Tuning an antibody against a Streptomyces galactose oxidase early set domain

The surface this antibody covers combines a patch of largely hydrophobic strands, a neighbouring stretch of loop and short helix, and a pair of adjacent arginines. It belongs to a galactose oxidase early set domain-containing protein from an unclassified Streptomyces, and the sequence here may be just one domain of it.

Target sequence: MSGVPRAAQRYASTFQVATTTPGRVSKAVLVAPITSTHSVDTSQRRLELPIASRSGNNLVLRTPQSAKDAPPGFYMVFLLDDKGVPSTAQWVQLSPGA

Starting antibody Fv, heavy and light variable domains: VH: QVQLQQSRAELARPGASVKMSCKASGYTFTDALIQWVKQRPGQALEWIGYINPKSGYTKNNQKFKDKATLTADKSSSTAYMQLSSLTSDDSAVYYCARMYLSDVYWGQGTTLTVSS VL: DIVLTQSPAILSVTPGDSVSLSCRASQSVFVELHWYQQRSHESPRLLITYAITLASGIPSRFSGNGSGTDFTLNINSVETEDFGMYFCQQLDDTPFTFGGGTKLEIK

Computed backbone of the complex, before any changes:
């Protein structure tokens, strides 16, 4: 099951994603679906997110520093193990906020 | 529920043009992209391009740049593809498909036959 | 253009067999790969989205794995309605190309 966080996530911040095996995750990758990037070059639709911490059934990930790195919109988060095997997607929305 | 109703089969002569339609219902037309795909009998699928109905922006496979023109009418929730300068190589089934987040929903296809 | 190579071209099986279909990309598409089923005289139907996620309404005997350049569609215990064509499509970069397909046919 993949859930969208209740509120849009801010830039230069953190958010949690669920995983039953947080210790097995080596990378987190943010991927924009094509409908979120309309006329933008699709080669800029992927971004690795730093893992800030691991706890219980969660990871804490860092959001991009600014909209220049990832435009506002809906994204998928994929969690990769040490062999590069991806999880199912978890959705997140990025917003510039106030 | 999502539906994409494509226009009926077309029979055309070489050198003519045809305009096919793809009428959408069951969702907000401007929220999703519509891609167009060609399939000759017994052949693989060929990607023609997509249109963003909200903006009218299109992205076409270079192979079809001078062959296919994609448009959309927001008021009727209908996407269109016009094929020009028809040849027998254009004889195929043409699909529209809605691309929304992780989902892709296909229309039933429109068969085009180009014969002299 | 990104080339997707599907193998085998034809796979002949008996209902109840388990099979794996391959799709290989000429360059990395990360997870931007969908799998479709096309039964005879029908439009394509989405099976797997983003390499591994089962599409809504698709039986759990279907699964996908892979990322980067090598992708696999698995069908556990093939049923008679599963015979037909299977295509992969990459959505990493336009044109959003398809593989040549694998025909799954009754032995």
């Amino acid at each position: 099951m993949s859930g969208v966080p209740r509120a849009a996530q801010r830039y230069a911040s953190t958010f949690q994603v669920a995983t039953t095996t947080p210790g097995r995750v080596s990378k987190a990758v943010l991927v924009a679906p094509i409908t979120s990037t309309h006329s933008v070059d699709t080669s800029q639709r992927r971004l690795e997110l730093p893992i800030a911490s691991r706890s219980g059934n969660n990871l804490v990930l860092r959001t991009p520093q600014s909209a220049k790195d990832a435009p506002p919109g809906f994204y998928m988060v994929f969690l990769l193990d040490d062999k590069g095997v991806p999880s199912t997607a978890q959705w997140v929305q990025l917003s510039p906020g106030a | 529920q999502v539906q994409l109703q494509q226009s009926r089969a077309e029979l055309a002569r070489p050198g003519a043009s045809v305009k096919m339609s793809c009428k959408a219902s069951g969702y907000t037309f401007t929220d999703a992209l519509i891609q167009w795909v060609k399939q000759r009998p017994g052949q693989a699928l060929e990607w023609i391009g997509y249109i963003n109905p909200k903006s009218g922006y299109t992205k076409n496979n270079q192979k079809f740049k001078d062959k296919a023109t994609l448009t959309a009418d927001k008021s009727s929730s209908t996407a269109y593809m016009q094929l020009s300068s028809l040849t027998s190589d254009d004889s195929a089934v043409y699909y529209c498909a809605r691309m929304y987040l992780s989902d892709v929903y296909w229309g039933q296809g429109t068969t085009l036959t180009v014969s002299s | 253009d990104i080339v997707l190579t599907q193998s085998p071209a034809i796979l002949s099986v008996t209902p109840g067999d388990s099979v794996s279909l391959s799709c290989r990309a000429s360059q990395s598409v990360f997870v931007e790969l969908h799998w479709y089923q096309q039964r005879s005289h029908e439009s394509p139907r989405l099976l797997i989205t983003y390499a591994i996620t089962l599409a809504s309404g698709i039986p759990s005997r279907f699964s996908g794995n892979g990322s980067g350049t090598d992708f696999t569609l698995n069908i556990n215990s093939v049923e008679t309605e599963d015979f037909g064509m299977y295509f992969c499509q990459q959505l990493d970069d336009t044109p959003f190309t398809f593989g040549g397909g694998t025909k799954l046919e009754i032995k």

Every complex here is a computer model, and every binding outcome is a prediction rather than a measurement. Numbering runs sequentially along each chain, and antibody residues are marked heavy or light. Each design is made from and compared with the template, the best design so far. Mutations carry forward only when a design becomes the template.

Problem: Should heavy Y57L be considered a gain-of-binding mutation?

Solution: No, predicted binding is neutral. Heavy Tyr57, in CDR-H2, only grazes target His38, and leucine finds no lasting partner. Heavy Leu33 also loses touch with target Ile34. The ring seems to contribute little in this template.

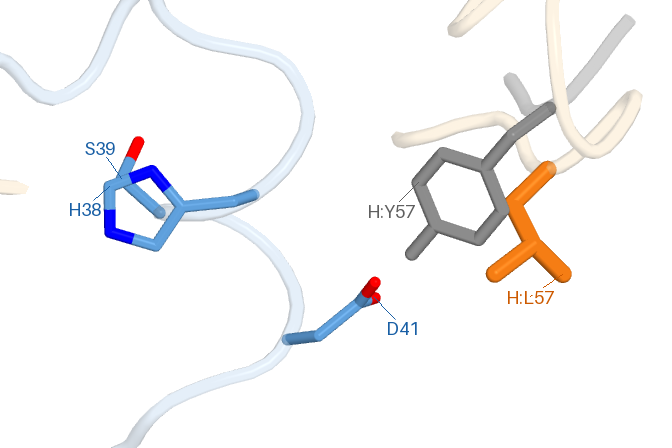
Heavy Y57L beside target His38, Ser39 and Asp41, with the old side chain gray, the new one orange and the target's residues blue. Each close-up shows one of several predicted models, with close polar atoms joined by dashes; the text goes by what most predictions agree on, which may be fewer bonds.

Problem: Would light V31R/I52P tighten or loosen the grip on the target?

Solution: Loosen it greatly, the prediction says. Light Val31 in CDR-L1 rests against target Phe78 and Pro86, while light Ile52 in CDR-L2 covers target Pro86, Ser87 and Thr88. The mutant cannot be placed reliably. Arginine brings charge to a greasy spot and proline constrains the backbone, so either could be responsible.

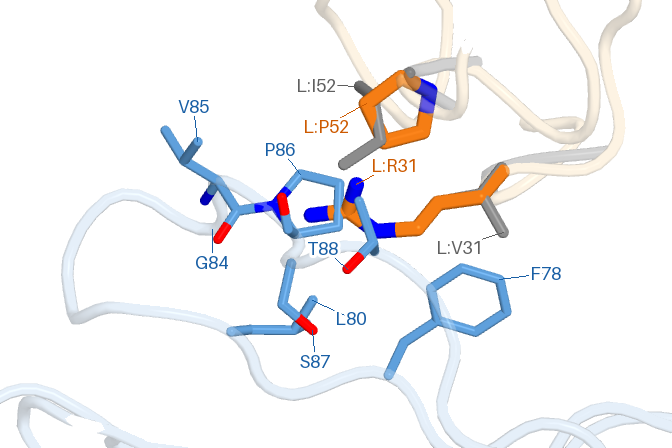
Light V31R/I52P laid onto the earlier pose, near target Phe78, Pro86, Ser87 and Thr88.

Problem: What would you expect heavy L33F to do to binding strength, if anything?

Solution: Probably nothing, going by the model. Leucine and phenylalanine at this CDR-H1 position both lie against target Ile34 and Thr35. The larger ring fits but picks up no new partner.

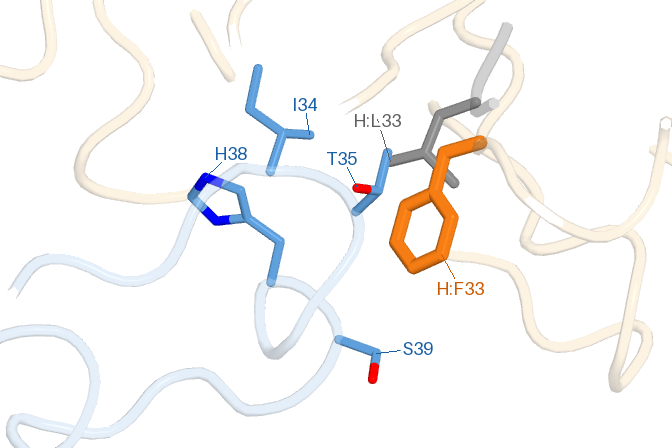
Heavy L33F with target Ile34 and Thr35.

Problem: Does heavy L101F make a better or a worse binder?

Solution: Neither; predicted binding stays comparable. Heavy Leu101, in CDR-H3, touches target Trp91 and has a backbone hydrogen bond to target Thr35. Phenylalanine keeps Trp91 and reaches target Gly3, Pro5 and Phe74, but gives up that bond. Elsewhere, light Asp92 gains a backbone hydrogen bond to target Arg45, light Val29 loses one to target Arg46, and heavy Leu33 leaves target Ile34. The gains and losses apparently cancel.

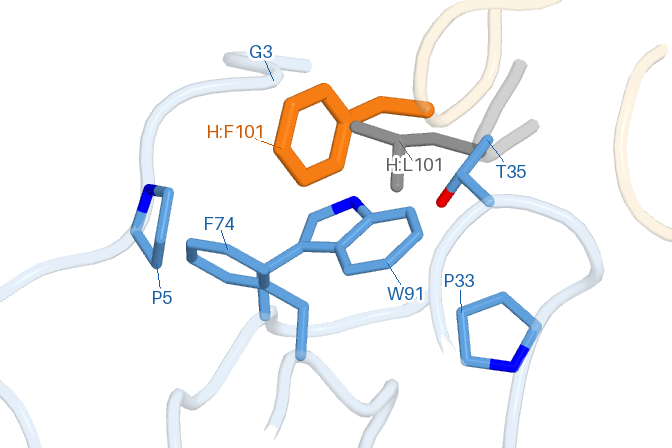
Heavy L101F among target Gly3, Pro5, Thr35, Phe74 and Trp91.

Problem: Does heavy L33F/light F30Y bind more strongly than the template?

Solution: No, predicted binding weakens sharply, and no dependable complex emerges. Heavy L33F is harmless alone, which points to light F30Y. Light Phe30, in CDR-L1, nestles among target Val29, Val31, Phe78, Leu80 and Arg46. Tyrosine adds only a hydroxyl, but this mostly nonpolar pocket may have neither room nor a partner for it.

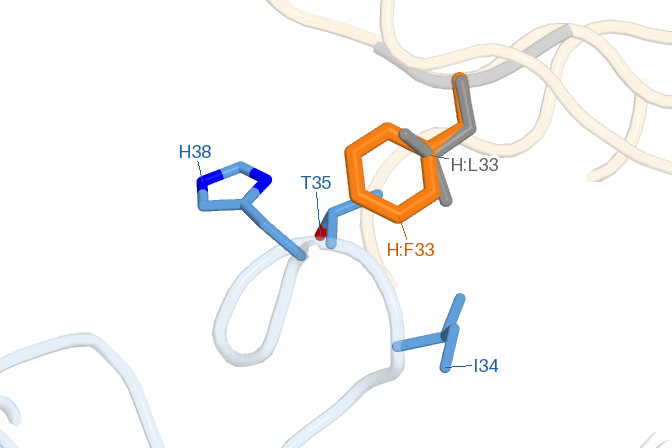
Heavy L33F, from the double mutant laid onto the earlier pose, beside target Ile34 and Thr35.

Problem: Does heavy Y50Q/light F30H count as a gain-of-binding design?

Solution: No, it is predicted to lose binding heavily, and its placement is uncertain. Heavy Tyr50, in CDR-H2, has no consistent target contact, though it could support nearby loops. Histidine puts a smaller, polar ring in the pocket of light Phe30. That is the likelier cause, but this design does not separate the two.

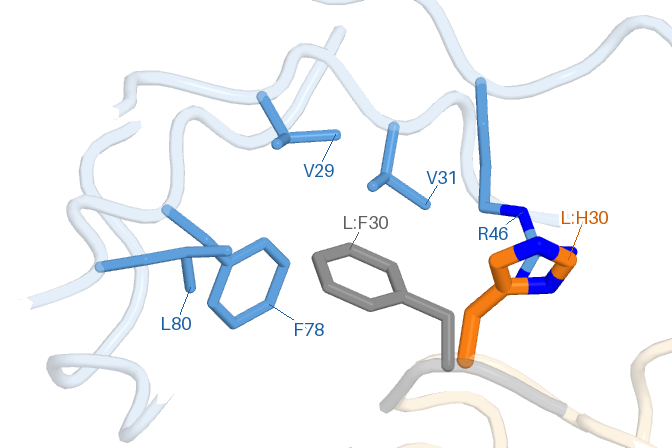
Light F30H laid onto the earlier pose, among target Val29, Val31, Arg46, Phe78 and Leu80.

Problem: Would light F30L/Y50L tighten or loosen the grip?

Solution: Loosen it drastically in the model, which settles on no trustworthy pose. Besides light Phe30, this replaces light Tyr50 of CDR-L2, which lies over target Met76 and Phe78. Leucine preserves hydrophobic character but not a broad, flat face, so shape probably matters at one or both positions.

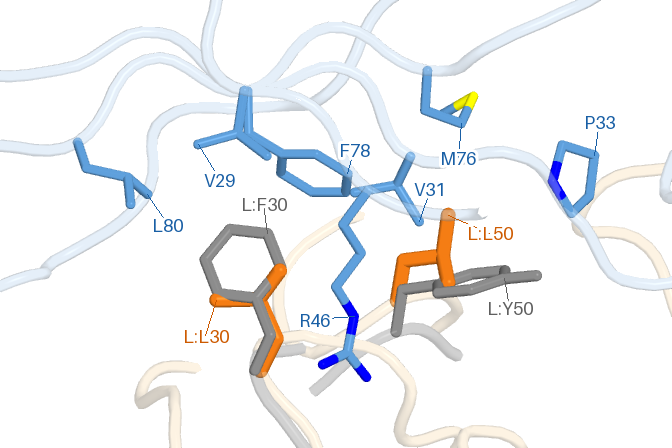
Light F30L/Y50L with target Val29, Val31, Met76, Phe78 and Leu80.

Problem: What should we expect light F30E to do to binding?

Solution: Probably weaken it a great deal, with no convincing complex predicted. Glutamate might seem a match for target Arg46, but it trades the ring for a charge among valines, leucine and phenylalanine. This lone mutation isolates light Phe30, and all its replacements fit the idea that the pocket needs a nonpolar aromatic ring.

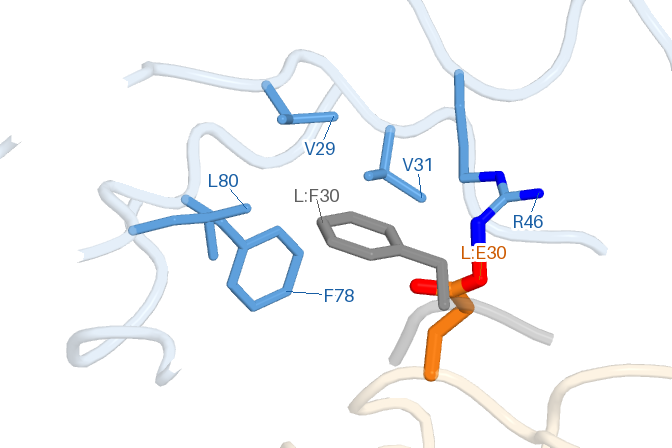
Light F30E with target Val29, Val31, Arg46, Phe78 and Leu80.

Problem: Does heavy L101W turn this into a better or a worse binder?

Solution: A worse binder, by prediction. The contacts of heavy Leu101 with target Thr35 and Trp91 give way to an unresolved pose. Since phenylalanine is tolerated here, tryptophan's double ring may simply exceed the available space.

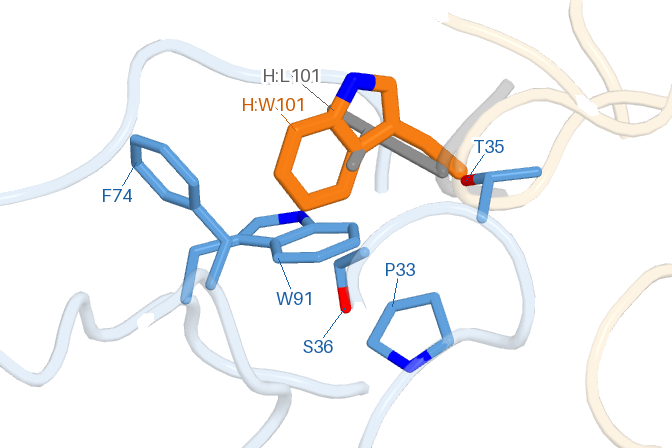
Heavy L101W near target Thr35, Phe74 and Trp91.

Problem: Does heavy S102A/light D92E bring about stronger binding than the template?

Solution: Yes, stronger binding is predicted, and this becomes the template. In CDR-H3, heavy Ser102 only brushes target Trp91, whereas nonpolar alanine settles against it. In CDR-L3, light Asp92 forms a salt bridge with target Arg46; the longer glutamate pairs with both Arg45 and Arg46 and adds a backbone hydrogen bond to Arg45. Heavy Leu101 gains target Phe74, while light Val29 loses its bond to Arg46. Either mutation, or both, could supply the improvement.

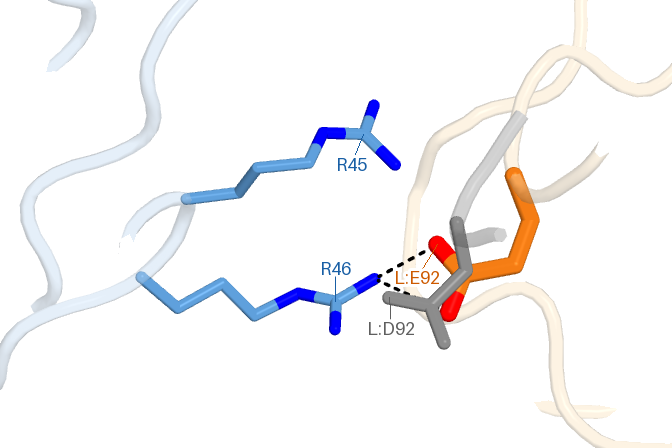
Light D92E with target Arg45 and Arg46.

Problem: Should heavy L33E be considered a gain-of-binding mutation?

Solution: No, it loses binding in the prediction. Leucine and glutamate both touch target Thr35, so the contacts do not explain the drop. With phenylalanine tolerated here, a plausible reading is that the position prefers a nonpolar side chain to an unpaired charge.

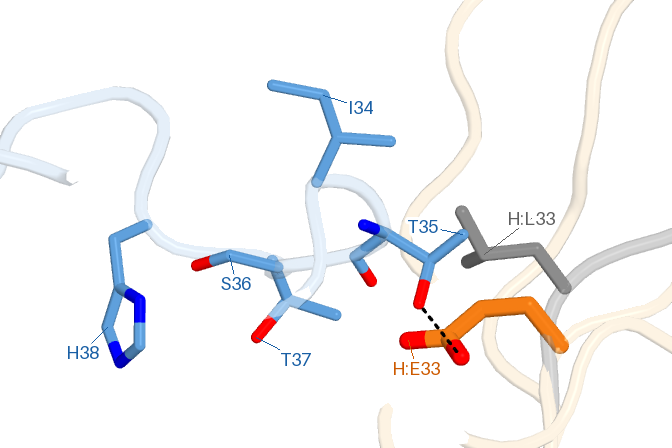
Heavy L33E beside target Ile34, Thr35 and Ser36.

Problem: Would heavy Y100A/light Y50L tighten or loosen the grip?

Solution: Loosen it severely, according to the model, leaving no reliable pose. Heavy Tyr100 in CDR-H3 just skims target Thr35, whereas light Tyr50 covers target Met76 and Phe78. Losing that cover is a reasonable suspect, but alanine could also undermine the heavy loop.

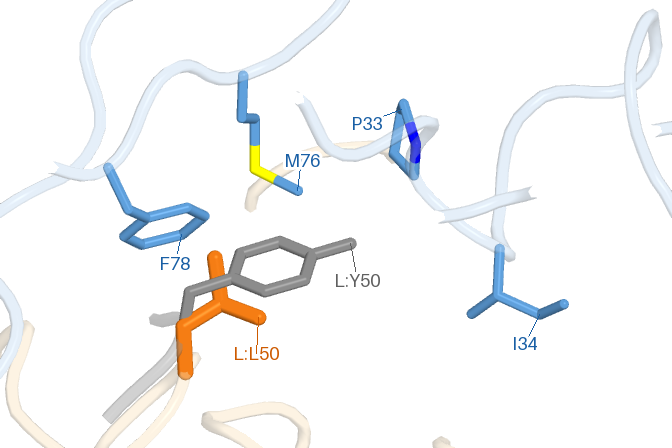
Light Y50L with target Pro33, Ile34, Met76 and Phe78.

Problem: What would you expect from heavy L101V/light Y50F?

Solution: Much weaker predicted binding, with the arrangement of the complex in doubt. Valine is shorter than heavy Leu101 and may fall short of target Phe74 and Trp91. Phenylalanine keeps the ring that light Tyr50 sets against target Met76 and Phe78 but drops its hydroxyl. Both changes look mild, and the loss cannot be assigned to either.

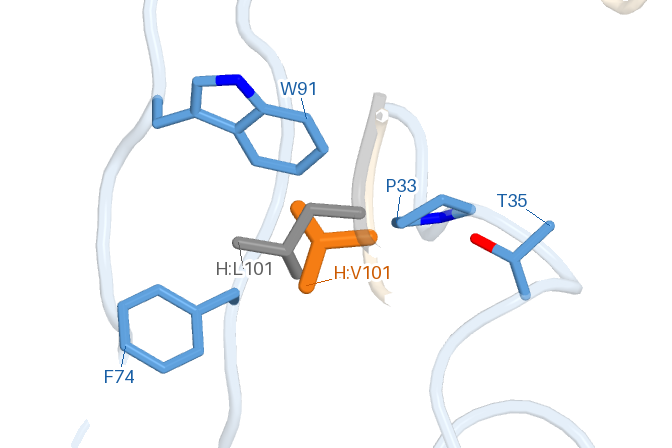
Heavy L101V near target Phe74 and Trp91.

Problem: Does light E32I make the binder better or worse?

Solution: Neither; it stays comparable in the prediction. Light Glu32, in CDR-L1, gives up a salt bridge with target Arg45, and isoleucine makes only glancing contact with target Val31, Arg45 and Arg46. Meanwhile heavy Thr30 and Asp31 gain backbone hydrogen bonds to target Ser36, which heavy Asn52 now touches too. These may compensate, or light Glu92 may serve the arginines well enough.

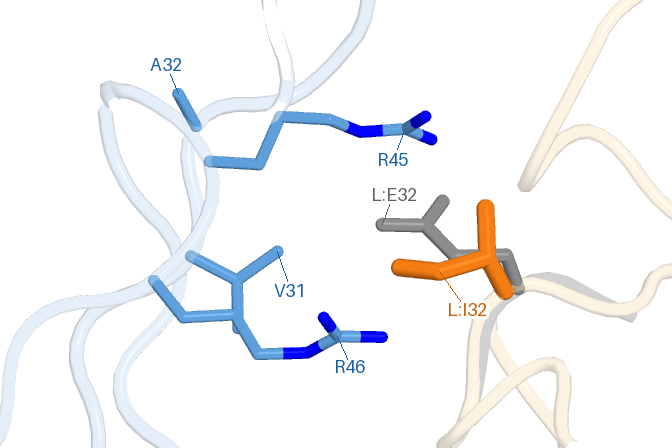
Light E32I with target Val31, Arg45 and Arg46.

Problem: Does heavy A32G/N52D bind more strongly than the template?

Solution: Yes, the model favors stronger binding, and this is the new template. Neither heavy Ala32 in CDR-H1 nor heavy Asn52 in CDR-H2 holds a lasting target contact. Glycine now forms a backbone-to-backbone hydrogen bond with target Thr35, perhaps because losing the methyl allows a closer approach. Aspartate, a good hydrogen-bond acceptor, sits against target Thr37 and bonds to its side chain and backbone. Heavy Leu101 loses target Phe74 and light Ile52 loses target Ser87. The credit belongs to the pair, since neither mutation is tested alone.

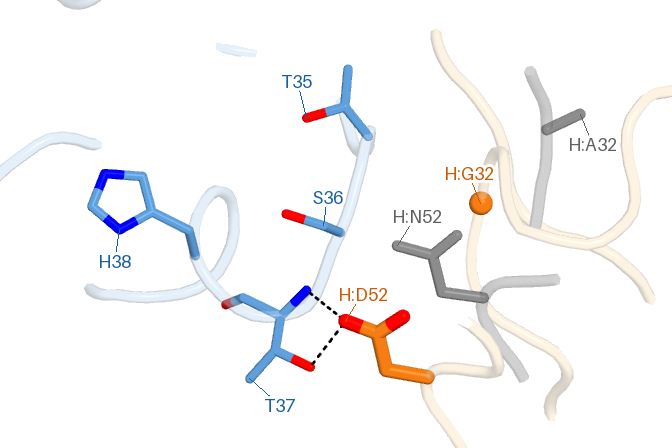
Heavy A32G/N52D with target Thr35, Ser36 and Thr37.

Problem: Is light V31M a gain-of-binding mutation?

Solution: No, it is predicted to lose binding. Methionine touches target Phe78 and Pro86 just as valine does. Light Tyr50 and Leu91 gain a hydrogen bond and a nonpolar contact, respectively, with target Ile34, but light Phe30 loses target Leu80. The longer side chain may nudge its neighbour out of place, consistent with the loss in the design carrying arginine here.

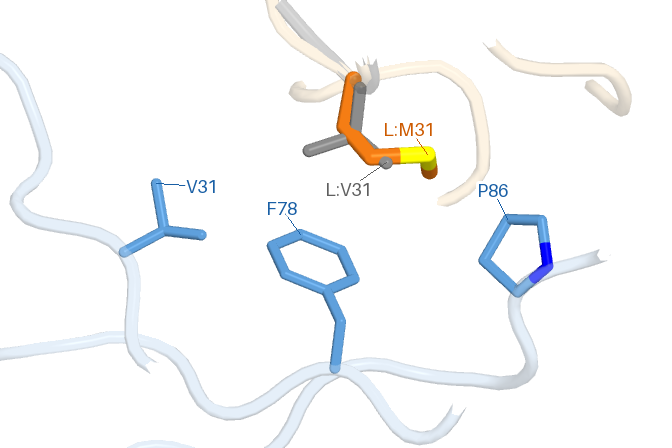
Light V31M with target Val31, Phe78 and Pro86.

Problem: Would heavy Y100L/light E92D tighten or loosen the grip?

Solution: Loosen it substantially, by prediction. Leucine retains the contact heavy Tyr100 has with target Thr35. The shorter aspartate keeps target Arg46 but loses both the salt bridge and the backbone hydrogen bond to Arg45. Light Tyr50 also leaves target Phe78, while bonding to the backbone of target Ile34. This supports the value of glutamate's reach, although the heavy mutation may share the blame.

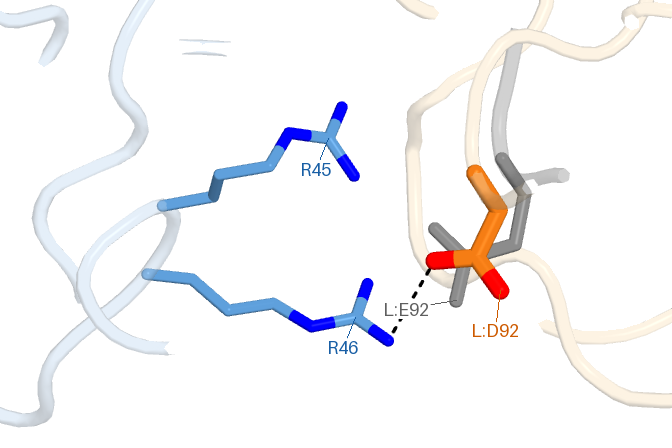
Light E92D with target Arg45 and Arg46.

Problem: What would you expect light T53M to do to binding strength?

Solution: Probably strengthen it, according to the model, and it becomes the template. Light Thr53, in CDR-L2, hardly reaches target Met76 and Ala89. Methionine lies against both and extends to target Trp91. Its long, flexible, nonpolar side chain appears to cover hydrophobic surface that threonine leaves open.

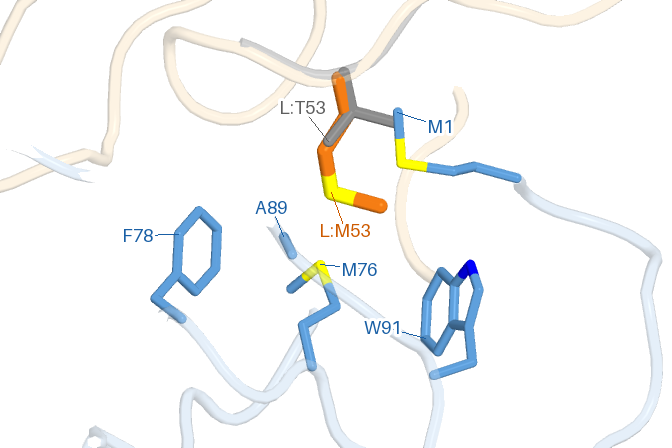
Light T53M with target Met76, Ala89 and Trp91.

That design is the best overall, carrying heavy A32G/N52D/S102A and light T53M/D92E. It is predicted to bind far better than the starting antibody, with a confidently modelled interface.

Final sequence: VH: QVQLQQSRAELARPGASVKMSCKASGYTFTDGLIQWVKQRPGQALEWIGYIDPKSGYTKNNQKFKDKATLTADKSSSTAYMQLSSLTSDDSAVYYCARMYLADVYWGQGTTLTVSS VL: DIVLTQSPAILSVTPGDSVSLSCRASQSVFVELHWYQQRSHESPRLLITYAIMLASGIPSRFSGNGSGTDFTLNINSVETEDFGMYFCQQLEDTPFTFGGGTKLEIK

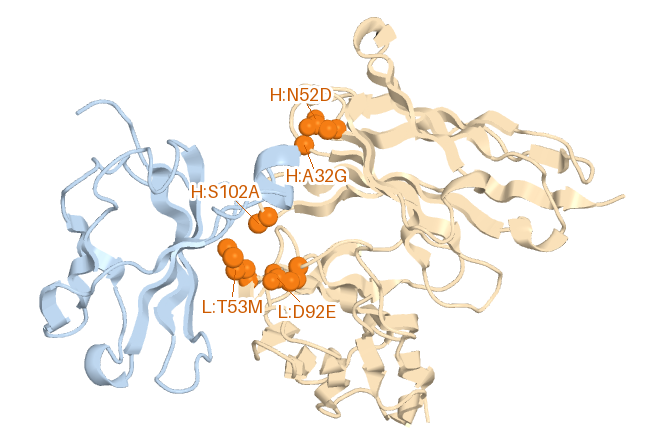
The final complex, with the target pale blue, the antibody pale orange and the side chains that differ from the start shown as orange spheres.

So what does this target want? On its hydrophobic strands, the predictions favor nonpolar side chains of the right size. Light Phe30 belongs in the pocket by target Val29, Arg46 and Leu80, with compact light Val31 beside target Phe78. Light Tyr50 and Ile52 cover the surface from target Met76 to Ala89 and are worth keeping, though neither is mutated alone. Light Met53 and heavy Ala102 extend the cover to target Trp91.

At the polar edges, the predictions favor well-placed bonding partners. Light Glu92 spans target Arg45 and Arg46, while the charge of light Glu32 appears dispensable. Heavy Gly32 and Asp52 together supply hydrogen bonds to target Thr35 and Thr37. Heavy positions 33 and 101, along the same target loop, accept leucine or phenylalanine.

The models argue against replacing light Phe30, lengthening light Val31, putting glutamate at heavy 33 or tryptophan at heavy 101. They also counsel caution with heavy Tyr100, since both designs that replace it fare much worse, albeit alongside other mutations. All the predicted gains come from designs that leave the aromatic contacts intact and reach nearby surface that was only loosely engaged.